User: The target is a bacterial YgiT-type zinc finger domain-containing protein.

Target sequence: MKCFLCKGDMINKNTNYFLDLDGSIIIIKNVPSLVCDQCGEVFYENEVMKRIEKIIDLFKNALTEIAIVNYDNKVA

Starting nanobody, numbered sequentially along the chain: QLQLVESGGGLVQAGGSMRLSCAASGSFDIYNMGWHRQAPGKQRELVAAIQLKYTRYDDSVKGRFTISRDNTKNTVYLQMNSLKVEDTAVYYCARYSPSTNRASYWGQGTQVTVSS

Predicted structure:
């Protein structure tokens, strides 16, 4: 699969997702990603984006200053 | 190839309103996008970002500007109200890479000029 931004190949690779929510930092480790081997640009499939939002919503309600969670962890 | 095309800029009087549009080509996702601006002689600065369903704003525009997304049109908007002369700049649409927390791809820019 070719990168949308350059001619590099897209490879499956886990990356960290970083989100700053107005003073709260949430990092989701081991997110299934499509990463260009040439420019390094990161892309997500729709189902992955939906799961990221579910994870963020769980920790947003807990109101911690920093949360580091694994993508594969159980989500209610 | 991805294209980001800004439109909607122009001349407006102080106190007025303007909406900028950023159309993304193809199937490129628009879930991690932002607006930046650059006034003459200054560095490009963040104005607003939309990452998934979450938004954030530079303090200088909070309450006046609103970023939004229309997935059916593959377009991101910046609604600018109560415009001030200091809002005069070239406005750029950008895609954010959340793994680096940086803009990684830029549009060409659209000029916004606010006259007193």
């Amino acid at each position: 699969m070719k990168c949308f931004l350059c001619k590099g190949d897209m490879i499956n690779k886990n990356t960290n997702y970083f989100l700053d929510l107005d003073g709260s930092i949430i990092i989701i480790k081991n997110v299934p990603s499509l990463v260009c081997d040439q420019c390094g640009e990161v892309f997500y499939e729709n189902e992955v984006m939906k799961r990221i939002e579910k994870i963020i919503d769980l920790f947003k309600n807990a109101l911690t200053e920093i949360a580091i969670v694994n993508y594969d962890n159980k989500v209610a | 190839q991805l294209q980001l095309v800004e439109s909607g800029g122009g001349l407006v009087q102080a106190g007025g309103s303007m909406r900028l549009s950023c159309a993304a080509s193809g199937s490129f996702d628009i879930y991690n996008m932002g607006w930046h601006r650059q006034a003459p002689g200054k560095q490009r600065e963040l104005v607003a970002a939309i990452q998934l369903k979450y938004t954030r704003y530079d303090d200088s525009v909070k309450g006046r500007f609103t970023i939004s997304r229309d997935n059916t049109k593959n377009t991101v908007y910046l609604q600018m109200n109560s415009l001030k002369v200091e809002d005069t700049a070239v406005y750029y649409c950008a895609r954010y890479s959340p793994s680096t927390n940086r803009a990684s791809y830029w549009g060409q820019g659209t000029q916004v000029t606010v006259s007193s």

Expert: All structures here, and all verdicts on whether a change strengthens, weakens or preserves binding, are computed rather than measured.

User: Is R95S, in the binder's CDR3, harmful or helpful?

Expert: Harmful, the prediction says, so the starting design remains the template, the best design so far. Binder Arg95 forms a salt bridge with target Glu41, hydrogen-bonds to the Val42 backbone and rests against Glu41 and Phe43. The serine variant has no reliable bound model, probably because a short, neutral side chain supplies neither the reach nor the charge.

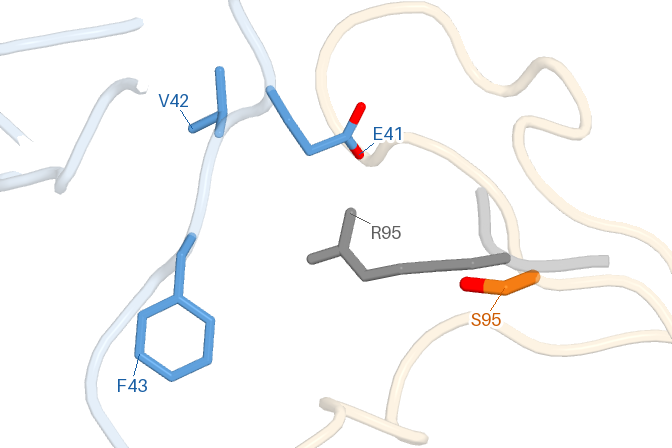
R95S beside target Glu41, Val42 and Phe43, with the old side chain gray, the new one orange and target residues blue. The close-ups each come from a single predicted structure, whose polar contacts are dashed; only those that persist from model to model count as bonds in the text.

User: Would N32G, in CDR1, be considered an affinity-maturing change?

Expert: No, predicted affinity stays about flat, and the template is kept. Glycine gives up binder Asn32's hydrogen bond to target Tyr17. Nearby contacts rearrange and may compensate: binder Ile30 takes over from Tyr31 against target Met49, while binder Tyr31 hydrogen-bonds to target Glu41 and the Val42 backbone.

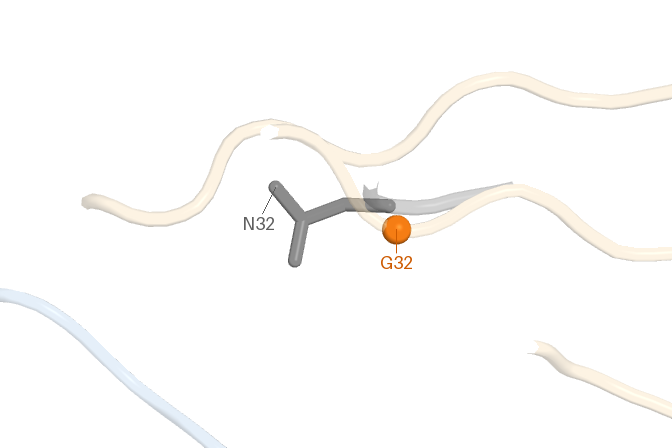
N32G, with the old binder laid onto the new pose and no target residue close enough to draw.

User: Does the CDR2 variant L52V bind less or more avidly than the template?

Expert: Less avidly, by prediction. Binder Leu52 nestles against target Tyr17 and the helical residues Met49, Ile52 and Glu53. Valine is also hydrophobic, but it is shorter and may not fill this patch. That is an inference, since the variant's placement is uncertain.

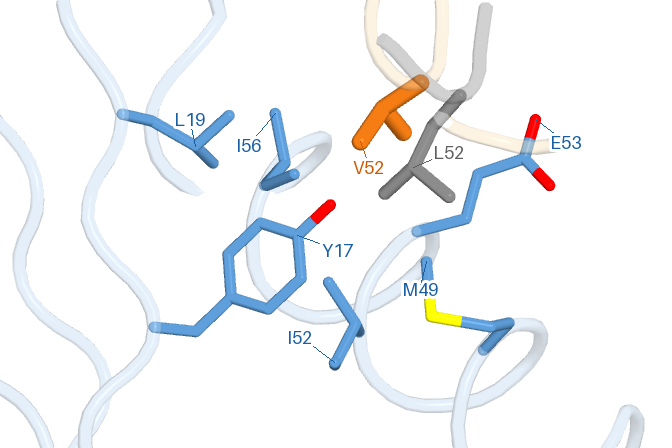
L52V among target Tyr17, Met49, Ile52 and Glu53.

User: How does S104K, in CDR3, affect recognition of the target?

Expert: Predicted recognition improves, and this variant becomes the template. Binder Ser104 hydrogen-bonds to target Glu41, whereas the longer, positive lysine forms a salt bridge with it and a hydrogen bond to the target's Cys39 backbone. Elsewhere, binder Arg56 meets target Asp20 and binder Lys62 pairs with target Asp22. These gains seem to outweigh binder Arg95 letting go of target Val42 and Phe43.

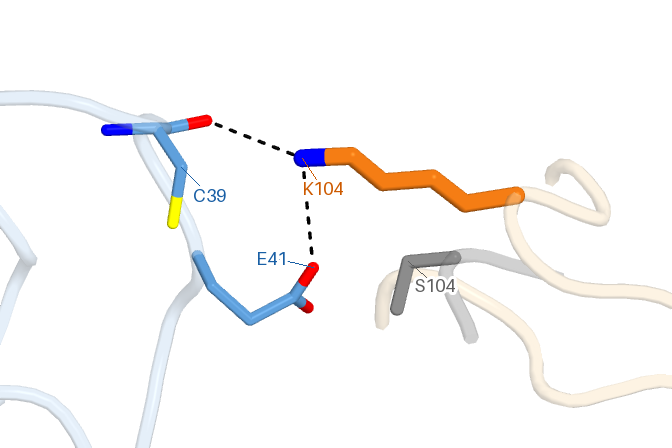
S104K beside target Cys39 and Glu41.

User: Classify binding after Q51E, in CDR2, as increased, decreased or unchanged.

Expert: Decreased, as computed, so the binder keeps Gln51. Its amide can donate a hydrogen bond, and it bonds to the target's Phe18 backbone while touching Leu19. Glutamate, normally unable to donate, retains only the Leu19 contact. Binder Leu52 and Tyr54 also lose some packing, which may add to the cost.

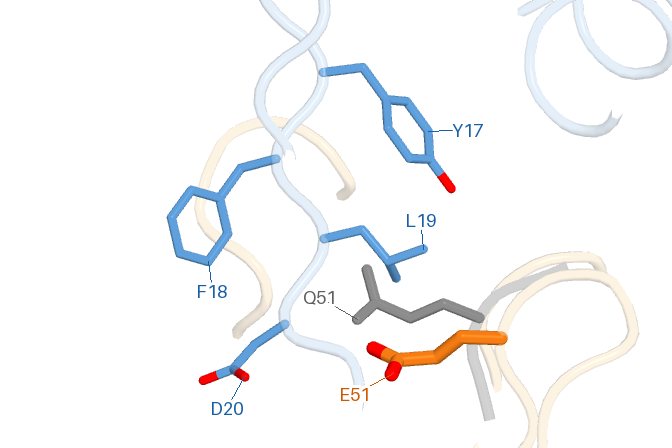
Q51E beside target Tyr17, Phe18, Leu19 and Asp20.

User: What is the effect of K104Y on binding?

Expert: Negative, and strongly so in the prediction. Binder Lys104, which stays, engages target Glu41 and the Cys39 backbone, while the tyrosine variant yields no trustworthy complex. Neutral serine fares less well than lysine too, so lost charge may matter, with the rigid ring perhaps adding a poor fit.

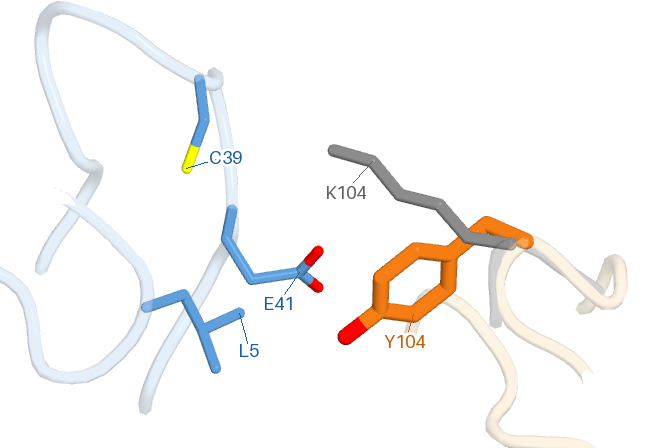
K104Y laid onto the earlier design's pose, near target Leu5, Cys39 and Glu41.

User: Is R56H, in CDR2, harmful or helpful?

Expert: Very harmful, according to the model, and it is set aside. In the template, binder Arg56 lies against target Asp20, forming a salt bridge and a hydrogen bond to its backbone. Histidine is shorter and mostly uncharged, so it probably cannot do the same, although no dependable structure emerges to show this.

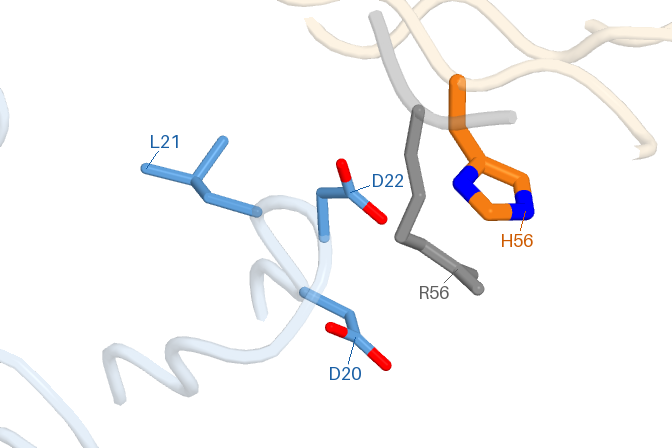
R56H beside target Asp20, Leu21 and Asp22.

User: Would Q51F count as affinity-maturing?

Expert: No, it erodes predicted affinity and is not kept. Target Leu19 offers a hydrophobic neighbour, but a phenyl ring cannot replace binder Gln51's hydrogen bond to the target's Phe18 backbone. The variant cannot be placed with confidence. Together with Q51E, it suggests that this strand prefers a neutral hydrogen-bonding partner.

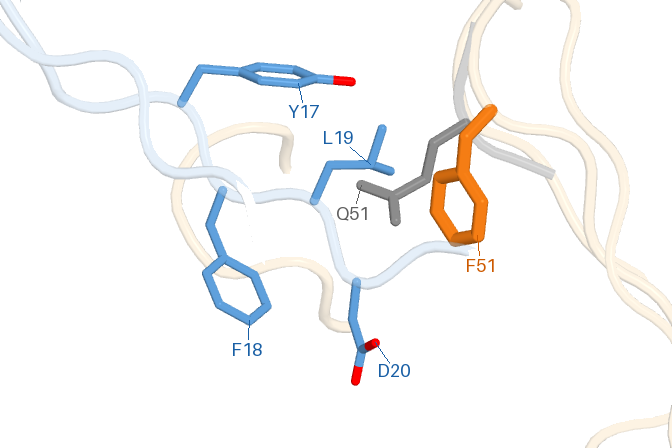
Q51F near target Tyr17, Phe18, Leu19 and Asp20.

User: Does Y54F, in CDR2, bind less or more avidly than the template?

Expert: Far less avidly, the calculation indicates, so tyrosine stays. Binder Tyr54 sits against target Leu19, Leu21 and Ile56, and hydrogen-bonds to target Asp57 and the Glu53 backbone. Phenylalanine lacks only the hydroxyl, yet no convincing binding mode remains. The hydroxyl likely anchors the ring to the target's helix.

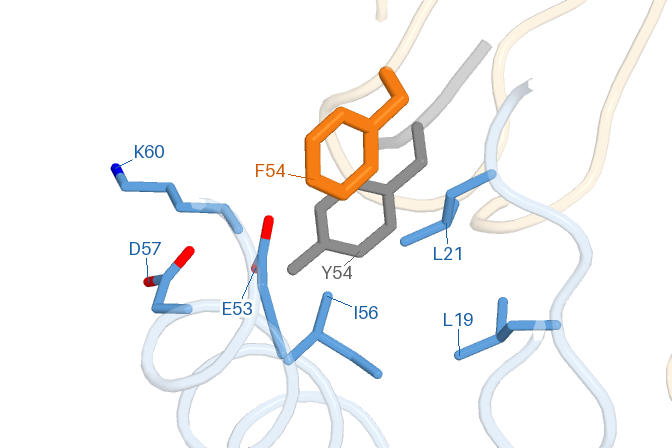
Y54F among target Leu19, Leu21, Glu53, Ile56 and Asp57.

User: What does K53N, next door, do to recognition?

Expert: Modelled recognition suffers badly, and the template stands. Binder Lys53 lies along target Glu53, hydrogen-bonds to it through its own backbone and forms a salt bridge with target Asp57. With asparagine the complex is uncertain. A short, neutral side chain presumably suits this acidic helix face poorly.

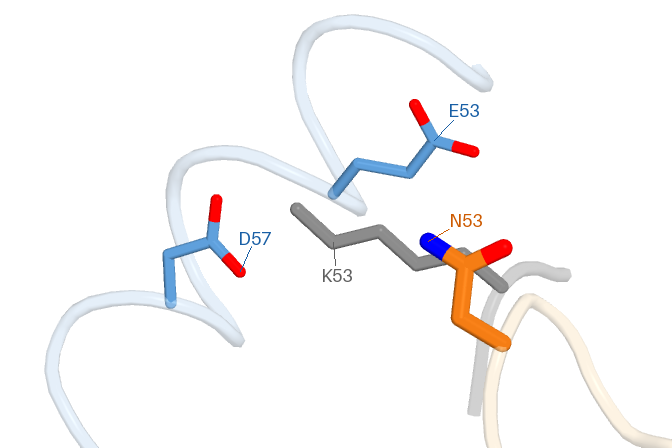
K53N beside target Glu53 and Asp57.

User: Is binding increased, decreased or unchanged by F28R, in CDR1?

Expert: Essentially unchanged in the prediction, so the change is not adopted. Binder Phe28 touches target Phe43 in this template. Arginine finds no lasting partner, but binder Asp29 takes up the Phe43 contact, which may explain the tolerance.

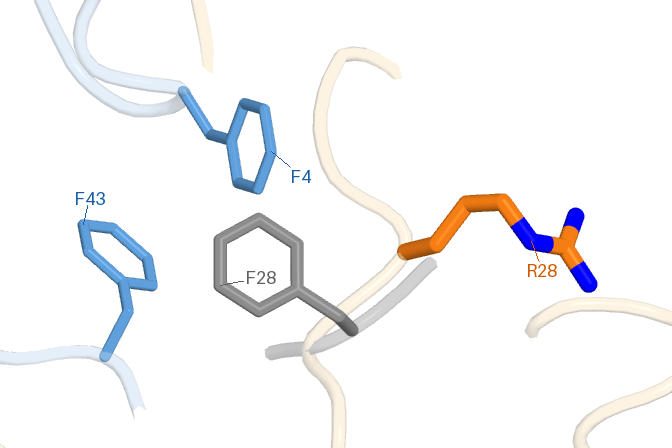
F28R near target Phe4 and Phe43.

User: What is the effect of N32H on binding?

Expert: Positive, as predicted, and it joins S104K in the template. Histidine preserves binder Asn32's hydrogen bond to target Tyr17 and adds packing against target Tyr17 and Tyr44. Binder Ser27 also meets target Phe4. Since glycine drops the hydrogen bond at little cost, the added ring packing is the likelier source of the gain.

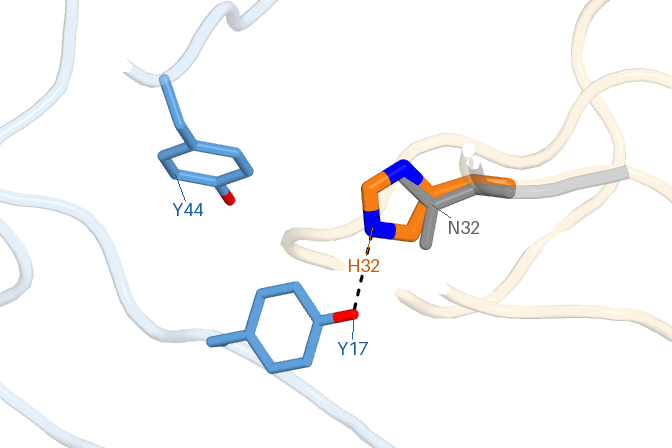
N32H beside target Tyr17 and Tyr44.

User: Is Y31V, also in CDR1, harmful or helpful?

Expert: Severely harmful, by computation, so the binder retains Tyr31. Both residues touch target Met49, so that contact does not explain the result. The cause may be indirect: despite some new contacts elsewhere, binder His32 loses its hold on target Tyr17, and binder Pro98 loses its backbone hydrogen bond to target Phe18.

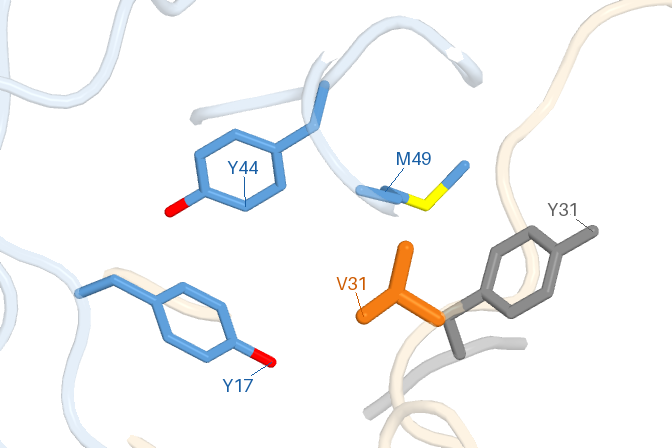
Y31V near target Tyr17, Tyr44 and Met49.

User: Would P98R, in CDR3, mature affinity?

Expert: No, it is expected to erode affinity sharply, and proline stays. Binder Pro98 fits against target Tyr17 and Tyr44 and makes a backbone-to-backbone hydrogen bond with target Phe18. The arginine variant has no well-defined bound arrangement. Proline's compact ring plausibly both suits the aromatic patch and shapes the loop for that bond.

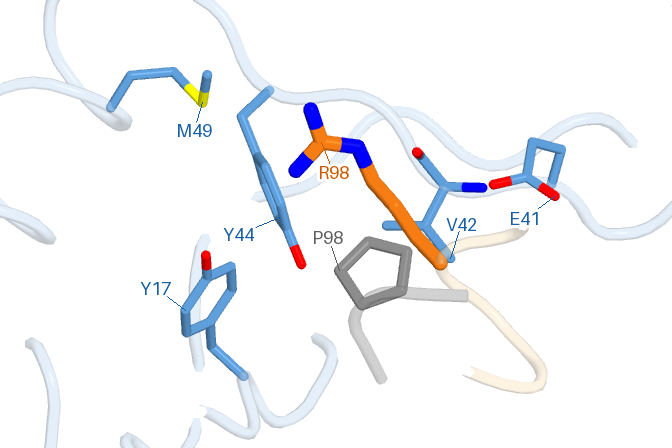
P98R among target Tyr17, Glu41, Val42, Tyr44 and Met49.

User: Does K53G bind less or more avidly than the template?

Expert: Much less avidly in the model, so it is dropped. Glycine loses binder Lys53's salt bridge to target Asp57 and only grazes target Glu53. The binder shifts, and its Tyr54 no longer bonds to the target's Glu53 backbone. Any relief from having binder Lys53 near the like-charged target Lys60 appears too small to compensate.

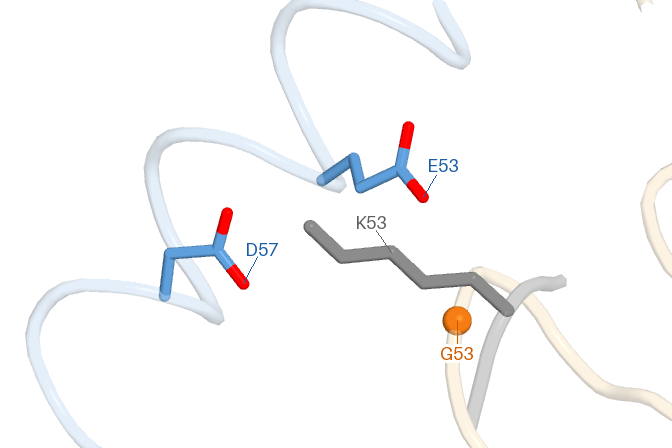
K53G beside target Glu53 and Asp57.

User: How does S97N, in CDR3, affect recognition?

Expert: Recognition is predicted to improve, and the template now carries it with N32H and S104K. Binder Ser97 has no consistent target contact, whereas the longer asparagine hydrogen-bonds to the target's Gly40 backbone and leans on Val42. Binder Gln51 and Arg95 also regain bonds to the backbones of target Phe18 and Val42, respectively. This backbone recognition probably outweighs the round's losses, including binder Lys104's salt bridge to target Glu41.

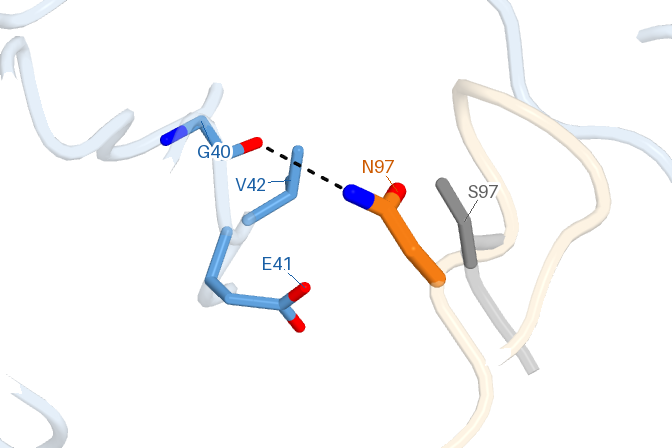
S97N beside target Gly40, Glu41 and Val42.

User: Classify binding after K53Y as increased, decreased or unchanged.

Expert: Decreased, by prediction, so lysine remains. Tyrosine still rests on target Glu53 but loses the hydrogen bond to it and the salt bridge to target Asp57. Binder Tyr54 also loses its contacts with target Glu53. The retained packing may be why the drop is smaller than with asparagine or glycine, while all three lack lysine's charge.

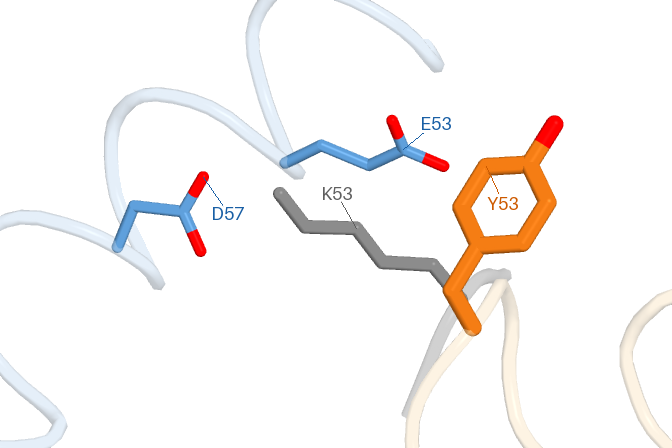
K53Y beside target Glu53 and Asp57.

User: Which design ranks best overall?

Expert: The one carrying N32H, S97N and S104K. It is predicted to bind far better than the start, with a confidently modelled interface.

Its sequence: QLQLVESGGGLVQAGGSMRLSCAASGSFDIYHMGWHRQAPGKQRELVAAIQLKYTRYDDSVKGRFTISRDNTKNTVYLQMNSLKVEDTAVYYCARYNPSTNRAKYWGQGTQVTVSS

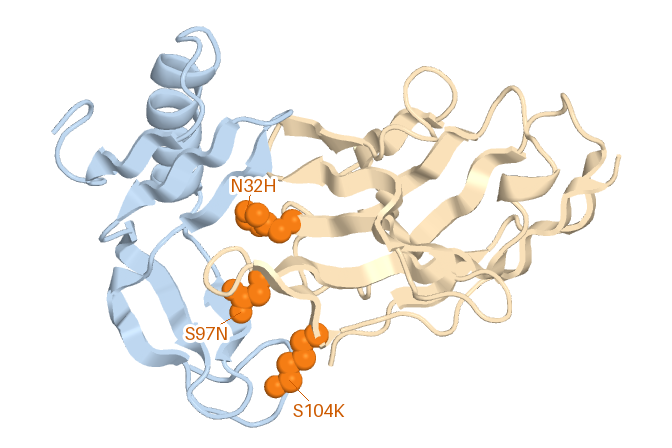
The whole final complex, with the target pale blue, the binder pale orange and the side chains that differ from the start as orange spheres.

User: What does this target want from a binder?

Expert: Along the target's helix, the predictions favor binder Leu52 for hydrophobic packing, Lys53 for a positive charge facing target Asp57, and Tyr54 with both ring and hydroxyl. Against target Tyr17 and Tyr44, they favor the compact rings of binder His32 and Pro98, apparently supported by binder Tyr31.

Near the target's acidic strand residues, they favor long, positive side chains: binder Arg56 by target Asp20, and binder Arg95 and Lys104 around target Glu41. All three also bond to the target's backbone, as do the neutral amides favored at binder Gln51 and Asn97.

Binder position 28 looks more tolerant, though only arginine is tried there. Elsewhere, the predictions argue against removing those positive charges, shrinking binder Tyr31 or Leu52, stripping the hydroxyl from Tyr54, swapping Pro98 for a long side chain, or putting an acid or an aromatic ring at binder position 51.